Biochemist: The target is a WYL domain-containing protein from Myxococcia, possibly just one domain of it, and the binder is a nanobody.

Target sequence: MQTNKEVFLEALHHKRKVEVTFTKKNGEEVTRLCAPLDFGPKRNAKGKKNLYHFWSFPTPEKKGHPLSINPQRVSKIELSEESFDPGEFVSWIPEWHTPRDWGDYS

Starting nanobody: QVQLQESGGGLVQAGGSLRLSCAASAANFSDYSMGWYRQAPGKERAAAAAARSSGSTSAADSVKGRFTISRDNAKNTVYLQMNSLKPEDTAVYYCAATDINDPYQQYWGQGTQVTVSS

Backbone model:
Amino acid sequence: MQTNKEVFLEALHHKRKVEVTFTKKNGEEVTRLCAPLDFGPKRNAKGKKNLYHFWSFPTPEKKGHPLSINPQRVSKIELSEESFDPGEFVSWIPEWHTPRDWGDYS
Amino acid sequence: QVQLQESGGGLVQAGGSLRLSCAASAANFSDYSMGWYRQAPGKERAAAAAARSSGSTSAADSVKGRFTISRDNAKNTVYLQMNSLKPEDTAVYYCAATDINDPYQQYWGQGTQVTVSS
Repeated sequence: MQTNKEVFLEALHHKRKVEVTFTKKNGEEVTRLCAPLDFGPKRNAKGKKNLYHFWSFPTPEKKGHPLSINPQRVSKIELSEESFDPGEFVSWIPEWHTPRDWGDYS
Repeated sequence: QVQLQESGGGLVQAGGSLRLSCAASAANFSDYSMGWYRQAPGKERAAAAAARSSGSTSAADSVKGRFTISRDNAKNTVYLQMNSLKPEDTAVYYCAATDINDPYQQYWGQGTQVTVSS
């Protein structure tokens, strides 16, 4: 049985979407379709806590957006059958903690 | 807020060289990853090179070995040295910046035209 981090990294390197189940700050548990972006602290954060960073794909209620989640709030990360193209959402100059081969988006 | 101003574009013969500059108005320039993008006629804007806040650099495969990005944090300036220019390098070149403290937002310059004649 793969750990959540193992699934995250597999999806990241193979450009597979994931379904992420996590607890919001208000206590609500939700599942979102995401691309794995990175694992590590926010850049320039004074604390060094590692977070999962995702791109949360659009829903009827909300546009696509970045999503950073403390691992303690993540219940499960599951591979989806869908793939992603980083060019669909990476509109900034990335500085990744985790090396990857995303072509021009590495 | 960051304002970016490109300069150094123009007309150049194939095989020639050109150096682009981008001056940035930022209080904390060293916290920005800087990049050059280009948009050829009828094409989507594409990354050409990046000089990250960490000091790492990258370049698109189509320009590796010919284009070199550098930055001078003391002058709030990023440069693109373009050598061995080809007609297919003809494009509007845009300076871009990402604040590593808010990395999902991109700032753009107005662009500078580079035209490479055969």

Where is the site?

Structural biologist: It spans the target's strand residues Leu37, His53, Pro66 and Ser68, and loop residues Arg43, Asn44, Ser91 through Glu95, Asp104 and Ser106. Numbering is sequential along each chain, with no antibody scheme. Every structure and outcome here is a prediction, with no measured affinity behind it.

Biochemist: In the nanobody's CDR2, Ser53 hydrogen-bonds to the target's Glu95. Does S53R make a better predicted binder?

Structural biologist: No, a much worse one, with no reliable placement on the target. Arginine complements glutamate in charge, but is probably too long for a spot that serine already reaches.

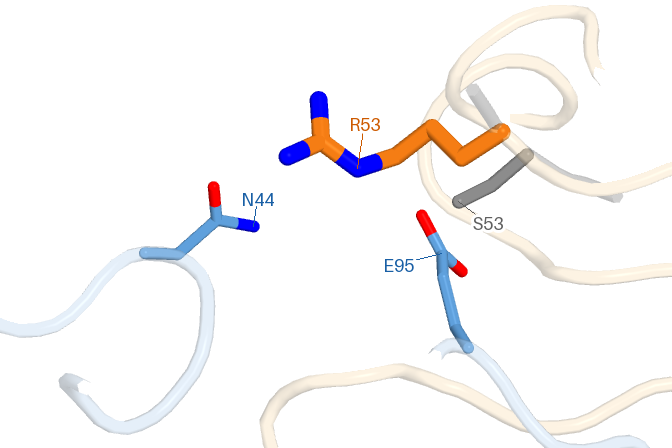
S53R beside the target's Asn44 and Glu95, with the old side chain gray, the new one orange and target residues blue. The close-ups each come from a single predicted structure, whose polar contacts are dashed; the text counts only contacts that most of the models share.

Biochemist: Ala97 in CDR3 grazes the target's Ile93. With A97L, is the nanobody predicted to become less sticky?

Structural biologist: Yes, far less, and its docking becomes uncertain. Leucine could suit a hydrophobic neighbor, but there may be no room for it at the base of this loop.

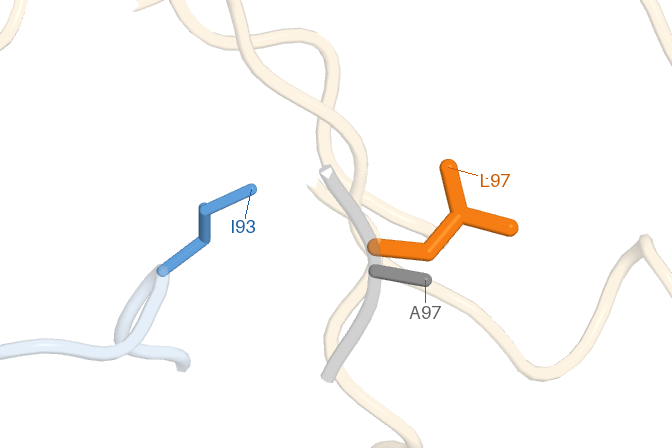
A97L with the target's Ile93.

Biochemist: Gly35 in CDR1 also lies just within reach of the target's Ile93. True or false: G35S strengthens predicted binding.

Structural biologist: False; it gets much weaker, and no dependable complex emerges. Having no side chain here may be what leaves space for the isoleucine.

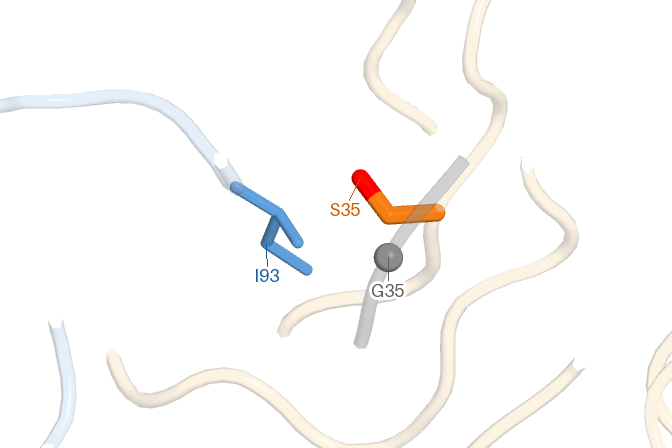
G35S with the target's Ile93.

Biochemist: Gln106 in CDR3 rests against the target's Ser91 and Trp92. Is Q106Y predicted to be beneficial, detrimental or neutral?

Structural biologist: Strongly detrimental. The new contacts are too uncertain to describe, but a broad, rigid ring may not fit where flexible glutamine does.

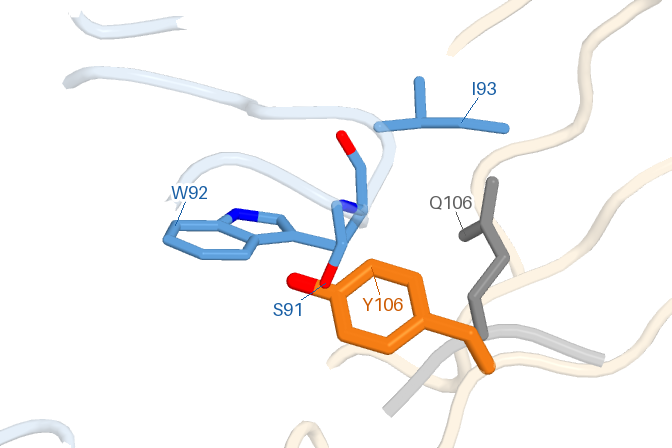
Q106Y laid onto the earlier design's pose, with the target's Ser91, Trp92 and Ile93.

Biochemist: Pro103 in CDR3 only brushes the target's Trp92. Does P103A improve the predicted binding?

Structural biologist: No, it worsens it greatly, leaving the binding mode unresolved. So slight a contact hardly explains that. Proline restricts the backbone, so it may be holding CDR3 in shape.

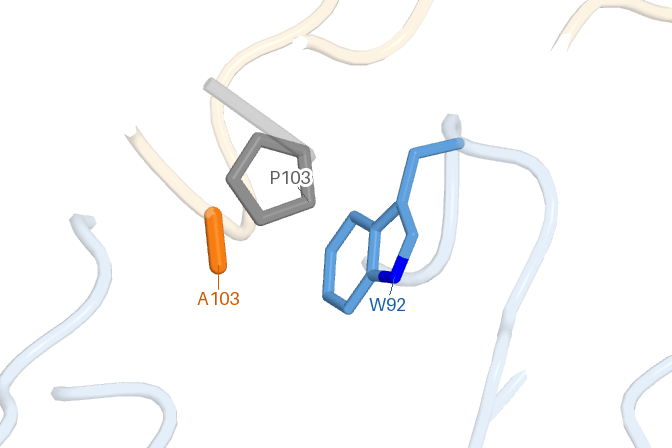
P103A with the target's Trp92.

Biochemist: Its neighbor Tyr104 lies against the target's Pro66 and Trp92. Is the nanobody expected to lose grip with Y104F?

Structural biologist: Yes, a great deal, and it has no convincing position on the target. Only the hydroxyl is removed, which suggests that it matters, though the starting model shows no hydrogen bond from it to the target.

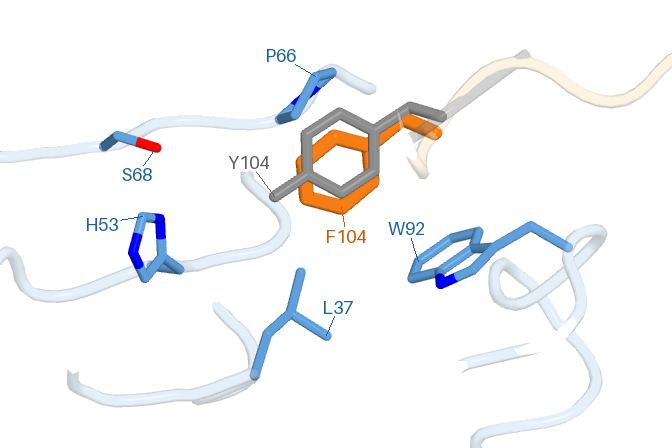
Y104F with the target's Leu37, His53, Pro66, Ser68 and Trp92.

Biochemist: Arg52 in CDR2 hydrogen-bonds to the target's backbone at Pro94 and Ser106, and leans on its Glu95. True or false: R52H tightens the modelled interaction.

Structural biologist: False; it becomes far weaker, with no trustworthy arrangement. Histidine is shorter and mostly uncharged, so it probably can neither bridge those backbone groups nor complement the nearby glutamate.

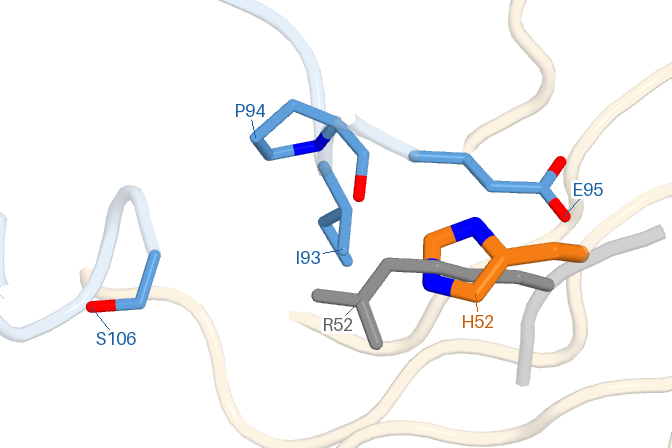
R52H with the target's Ile93, Pro94, Glu95 and Ser106.

Biochemist: Asn101 in CDR3 sits against the target's Asn44 and hydrogen-bonds to it. Which label does the prediction give N101H: beneficial, detrimental or neutral?

Structural biologist: Detrimental, by a wide margin, and the complex is poorly defined. Histidine can form hydrogen bonds too, but its larger ring may not reproduce the fit between the amides.

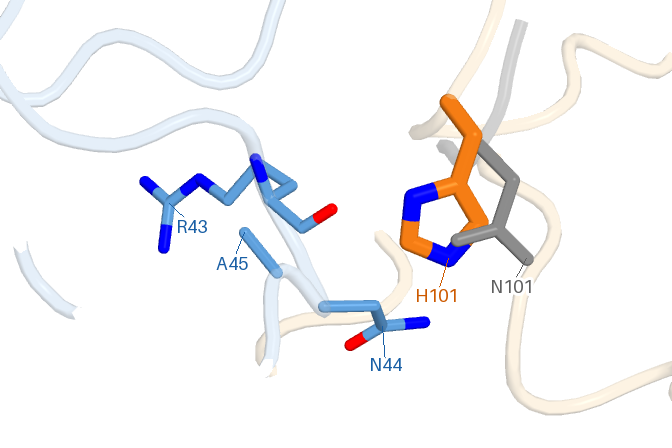
N101H laid onto the earlier design's pose, with the target's Arg43, Asn44 and Ala45.

Biochemist: Back to the nanobody's Pro103 and its light touch on the target's Trp92. Does P103Q give a better binder in the model?

Structural biologist: No, a far poorer one that cannot be placed with confidence. Glutamine has more reach than alanine, but likewise lacks the ring that may brace the loop.

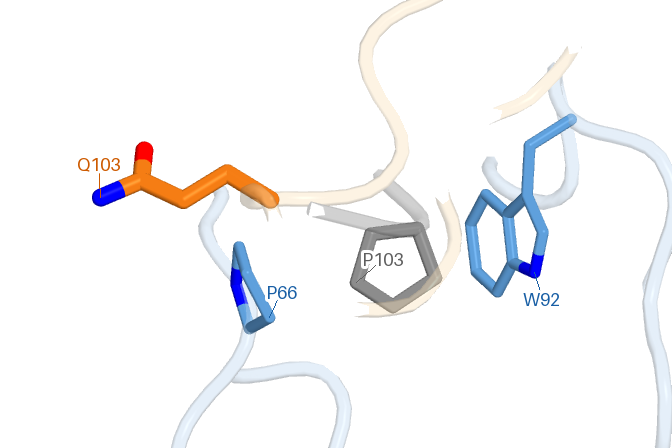
P103Q laid onto the earlier design's pose, with the target's Pro66 and Trp92.

Biochemist: Ser33 in CDR1 contacts the target's Ile93 and hydrogen-bonds to its Glu95. Does S33F loosen the predicted hold?

Structural biologist: Yes, severely, and the orientation is left in doubt. Phenylalanine cannot make that hydrogen bond, and its bulk probably crowds the target's loop.

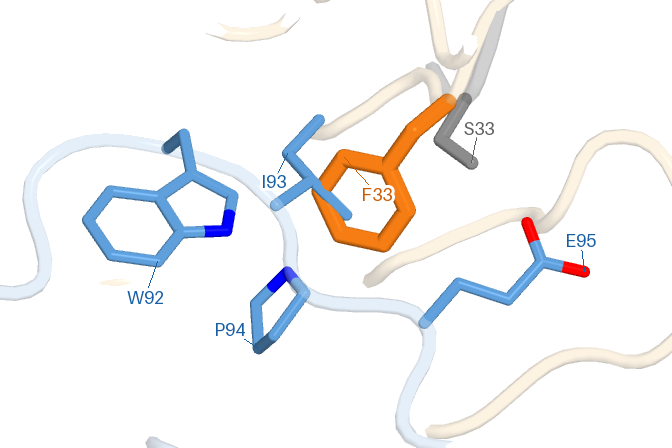
S33F laid onto the earlier design's pose, with the target's Trp92, Ile93, Pro94 and Glu95.

Biochemist: Consider the nanobody's Ser53 again, with its hydrogen bond to the target's Glu95. True or false: S53A strengthens computed binding.

Structural biologist: False; it is essentially unchanged. Alanine only skims Glu95, and the nanobody's Ile100 loses contact with the target's Arg43. Given the arginine result, small size seems to matter more here than the hydroxyl. The starting design remains the current lead.

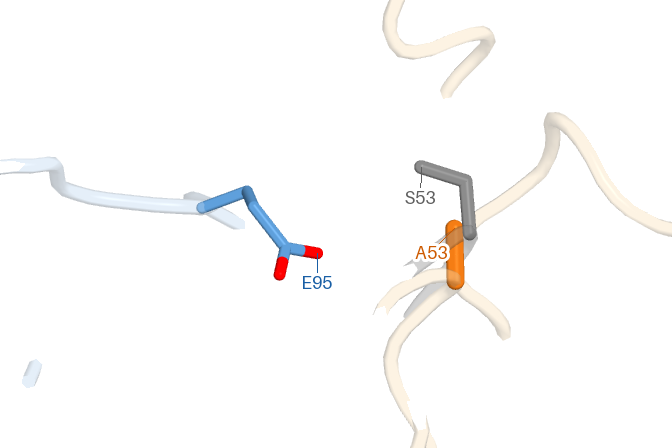
S53A with the target's Glu95.

Biochemist: Y104I replaces the nanobody ring that meets the target's Pro66 and Trp92. Is the predicted effect beneficial, detrimental or neutral?

Structural biologist: Heavily detrimental, with no credible docking. Isoleucine and phenylalanine are both hydrophobic and neither substitutes, so the position appears to need tyrosine's full shape, hydroxyl included.

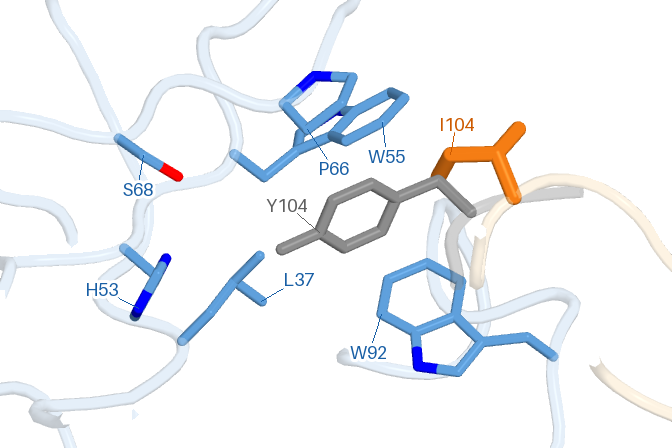
Y104I with the target's Leu37, His53, Trp55, Pro66, Ser68 and Trp92.

Biochemist: Ser54 in CDR2 hydrogen-bonds to the target's Glu95 through both backbone and side chain. Does S54P make a better predicted binder?

Structural biologist: No, a much worse one, whose contacts cannot be assigned reliably. Proline has neither a backbone NH nor a hydroxyl to offer the carboxylate, and it may also distort the turn.

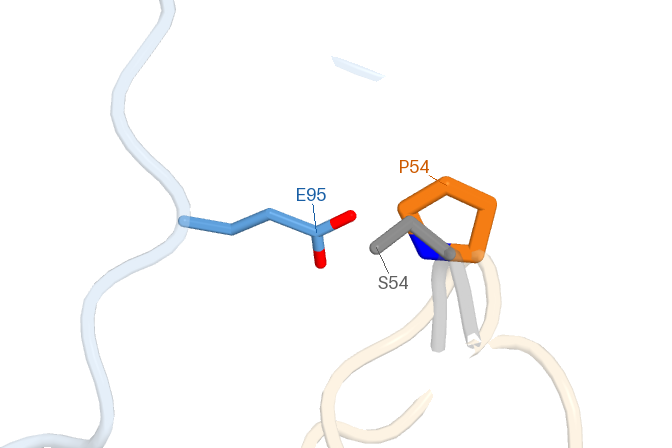
S54P laid onto the earlier design's pose, with the target's Glu95.

Biochemist: Asp31 in CDR1 makes glancing contact with the target's Asn44. With D31P, is the nanobody expected to be less sticky?

Structural biologist: Yes, much less, and its placement is unsettled. The contact alone doesn't account for this; proline may force CDR1 into an unsuitable shape.

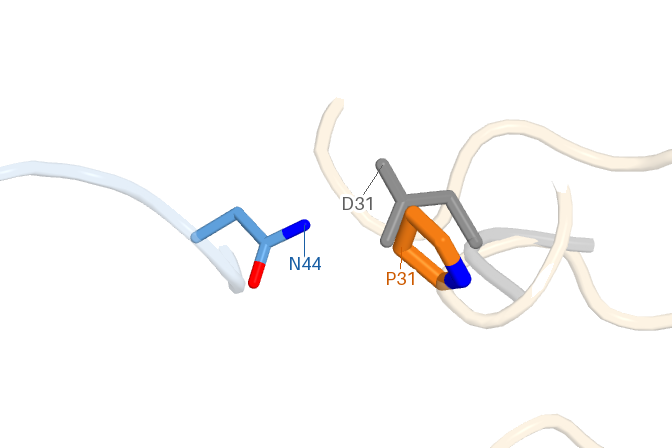
D31P with the target's Asn44.

Biochemist: Return to the nanobody's Gly35, at the edge of the target's Ile93. True or false: G35D improves predicted binding.

Structural biologist: False; it falls sharply, with no well-defined complex. As with serine, added bulk is the likely problem, and aspartate would also put a charge beside a hydrophobic side chain.

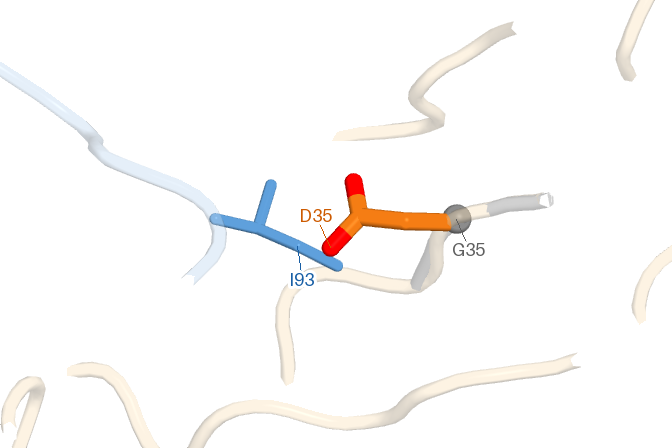
G35D laid onto the earlier design's pose, with the target's Ile93.

Biochemist: P103V puts a branched hydrophobic residue where the nanobody's proline grazes the target's Trp92. Beneficial, detrimental or neutral in the prediction?

Structural biologist: Detrimental, though less so than alanine or glutamine, and the docking is again uncertain. Valine may partly imitate proline's compact shape and restricted backbone without fully replacing it.

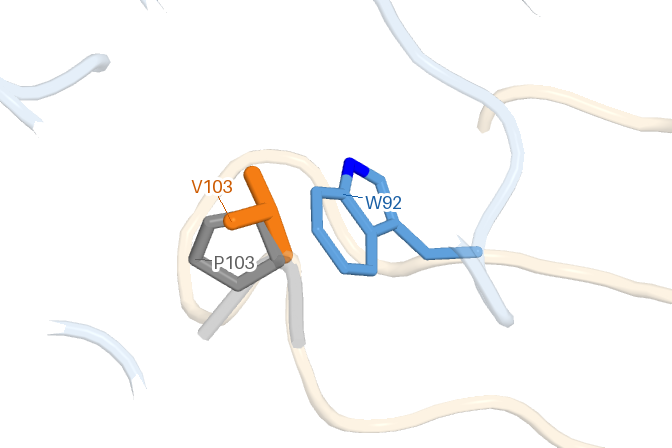
P103V with the target's Trp92.

Biochemist: The nanobody's Ser54 holds the target's Glu95 by backbone and side-chain hydrogen bonds. Does S54N make a better predicted binder?

Structural biologist: Yes, it does, and this design becomes the current lead. Asparagine keeps both kinds of hydrogen bond and also presses against Glu95, while the nanobody's Gln106 gains contact with the target's Ile93. Unlike proline, it preserves the donors, and its slightly larger side chain probably fits the glutamate more closely.

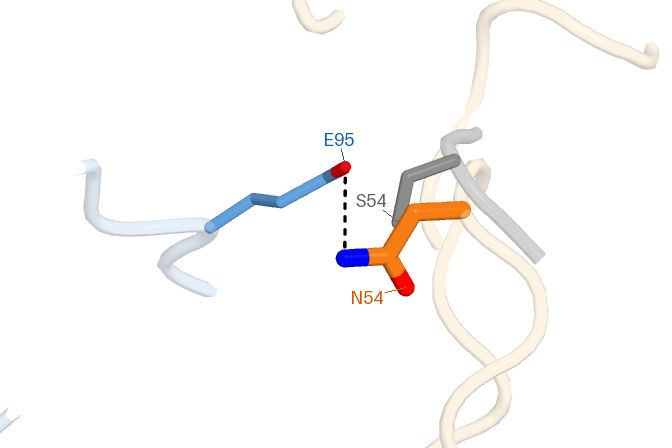
S54N with the target's Glu95.

Biochemist: In the current lead, the nanobody's Gln106 touches the target's Ser91, Trp92 and Ile93, and hydrogen-bonds to the Ile93 backbone. Does adding Q106M weaken the predicted hold?

Structural biologist: No, it becomes far stronger, and the mutation is carried forward. Methionine gives up the hydrogen bond and the Ser91 contact, but nestles against Trp92 and Ile93. A slender, nonpolar chain probably suits those hydrophobic residues better than an amide, and can bend in ways that tyrosine's ring cannot.

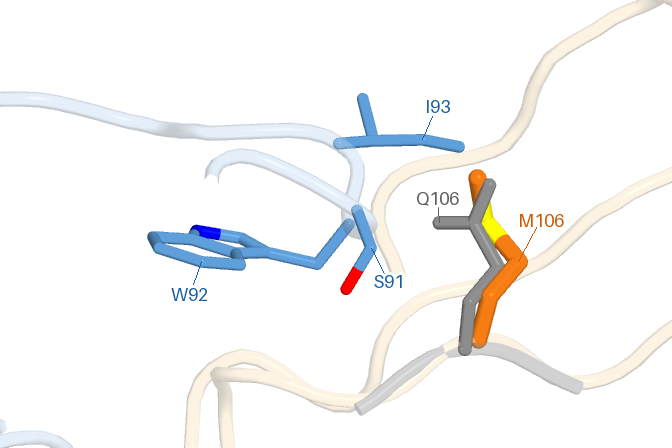
Q106M with the target's Ser91, Trp92 and Ile93.

Biochemist: Which design is best overall?

Structural biologist: The one carrying S54N and Q106M. It is predicted to bind far better than the start, and its interface is modelled with confidence.

Final nanobody: QVQLQESGGGLVQAGGSLRLSCAASAANFSDYSMGWYRQAPGKERAAAAAARSNGSTSAADSVKGRFTISRDNAKNTVYLQMNSLKPEDTAVYYCAATDINDPYQMYWGQGTQVTVSS

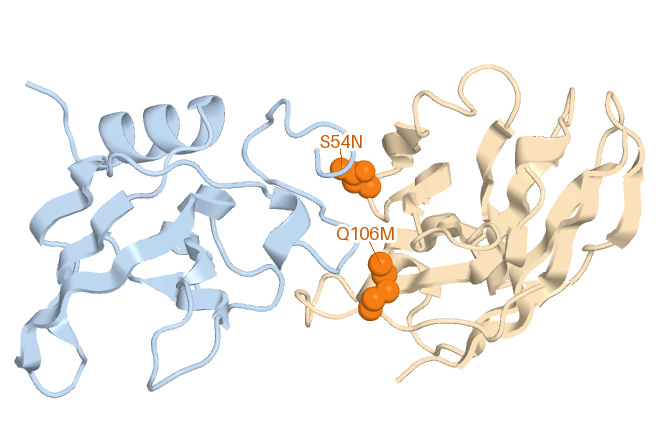
The whole final complex, with the target pale blue, the nanobody pale orange and the side chains that differ from the start as orange spheres.

Biochemist: So what does this target want from a binder?

Structural biologist: The predictions favor a close fit around the target's loop from Trp92 to Glu95. Its Trp92 and Ile93 take hydrophobic packing, supplied by the nanobody's Tyr37, Thr98, Tyr104 and Met106, with Thr98 also hydrogen-bonding to the Ile93 backbone. Binder position 106 does best with flexible, nonpolar methionine, and 104 with tyrosine.

The target's Glu95 favors compact hydrogen-bond donors: the nanobody's Ser33, Ser53 and Asn54, although alanine is tolerated at 53. Beside them, the long Arg52 reaches the target's backbone at Pro94 and Ser106. The nanobody's Ile100 and Asn101 meet the target's Arg43 and Asn44, and asparagine is preferred to histidine at 101.

On the binder, the predictions argue against any side chain at Gly35, extra bulk at Ser33, Ser53 or Ala97, tyrosine at 106, proline at 31 or 54, and replacing Pro103. Even residues that hardly meet the target can matter, probably because they leave it room or keep the binder's loops in shape.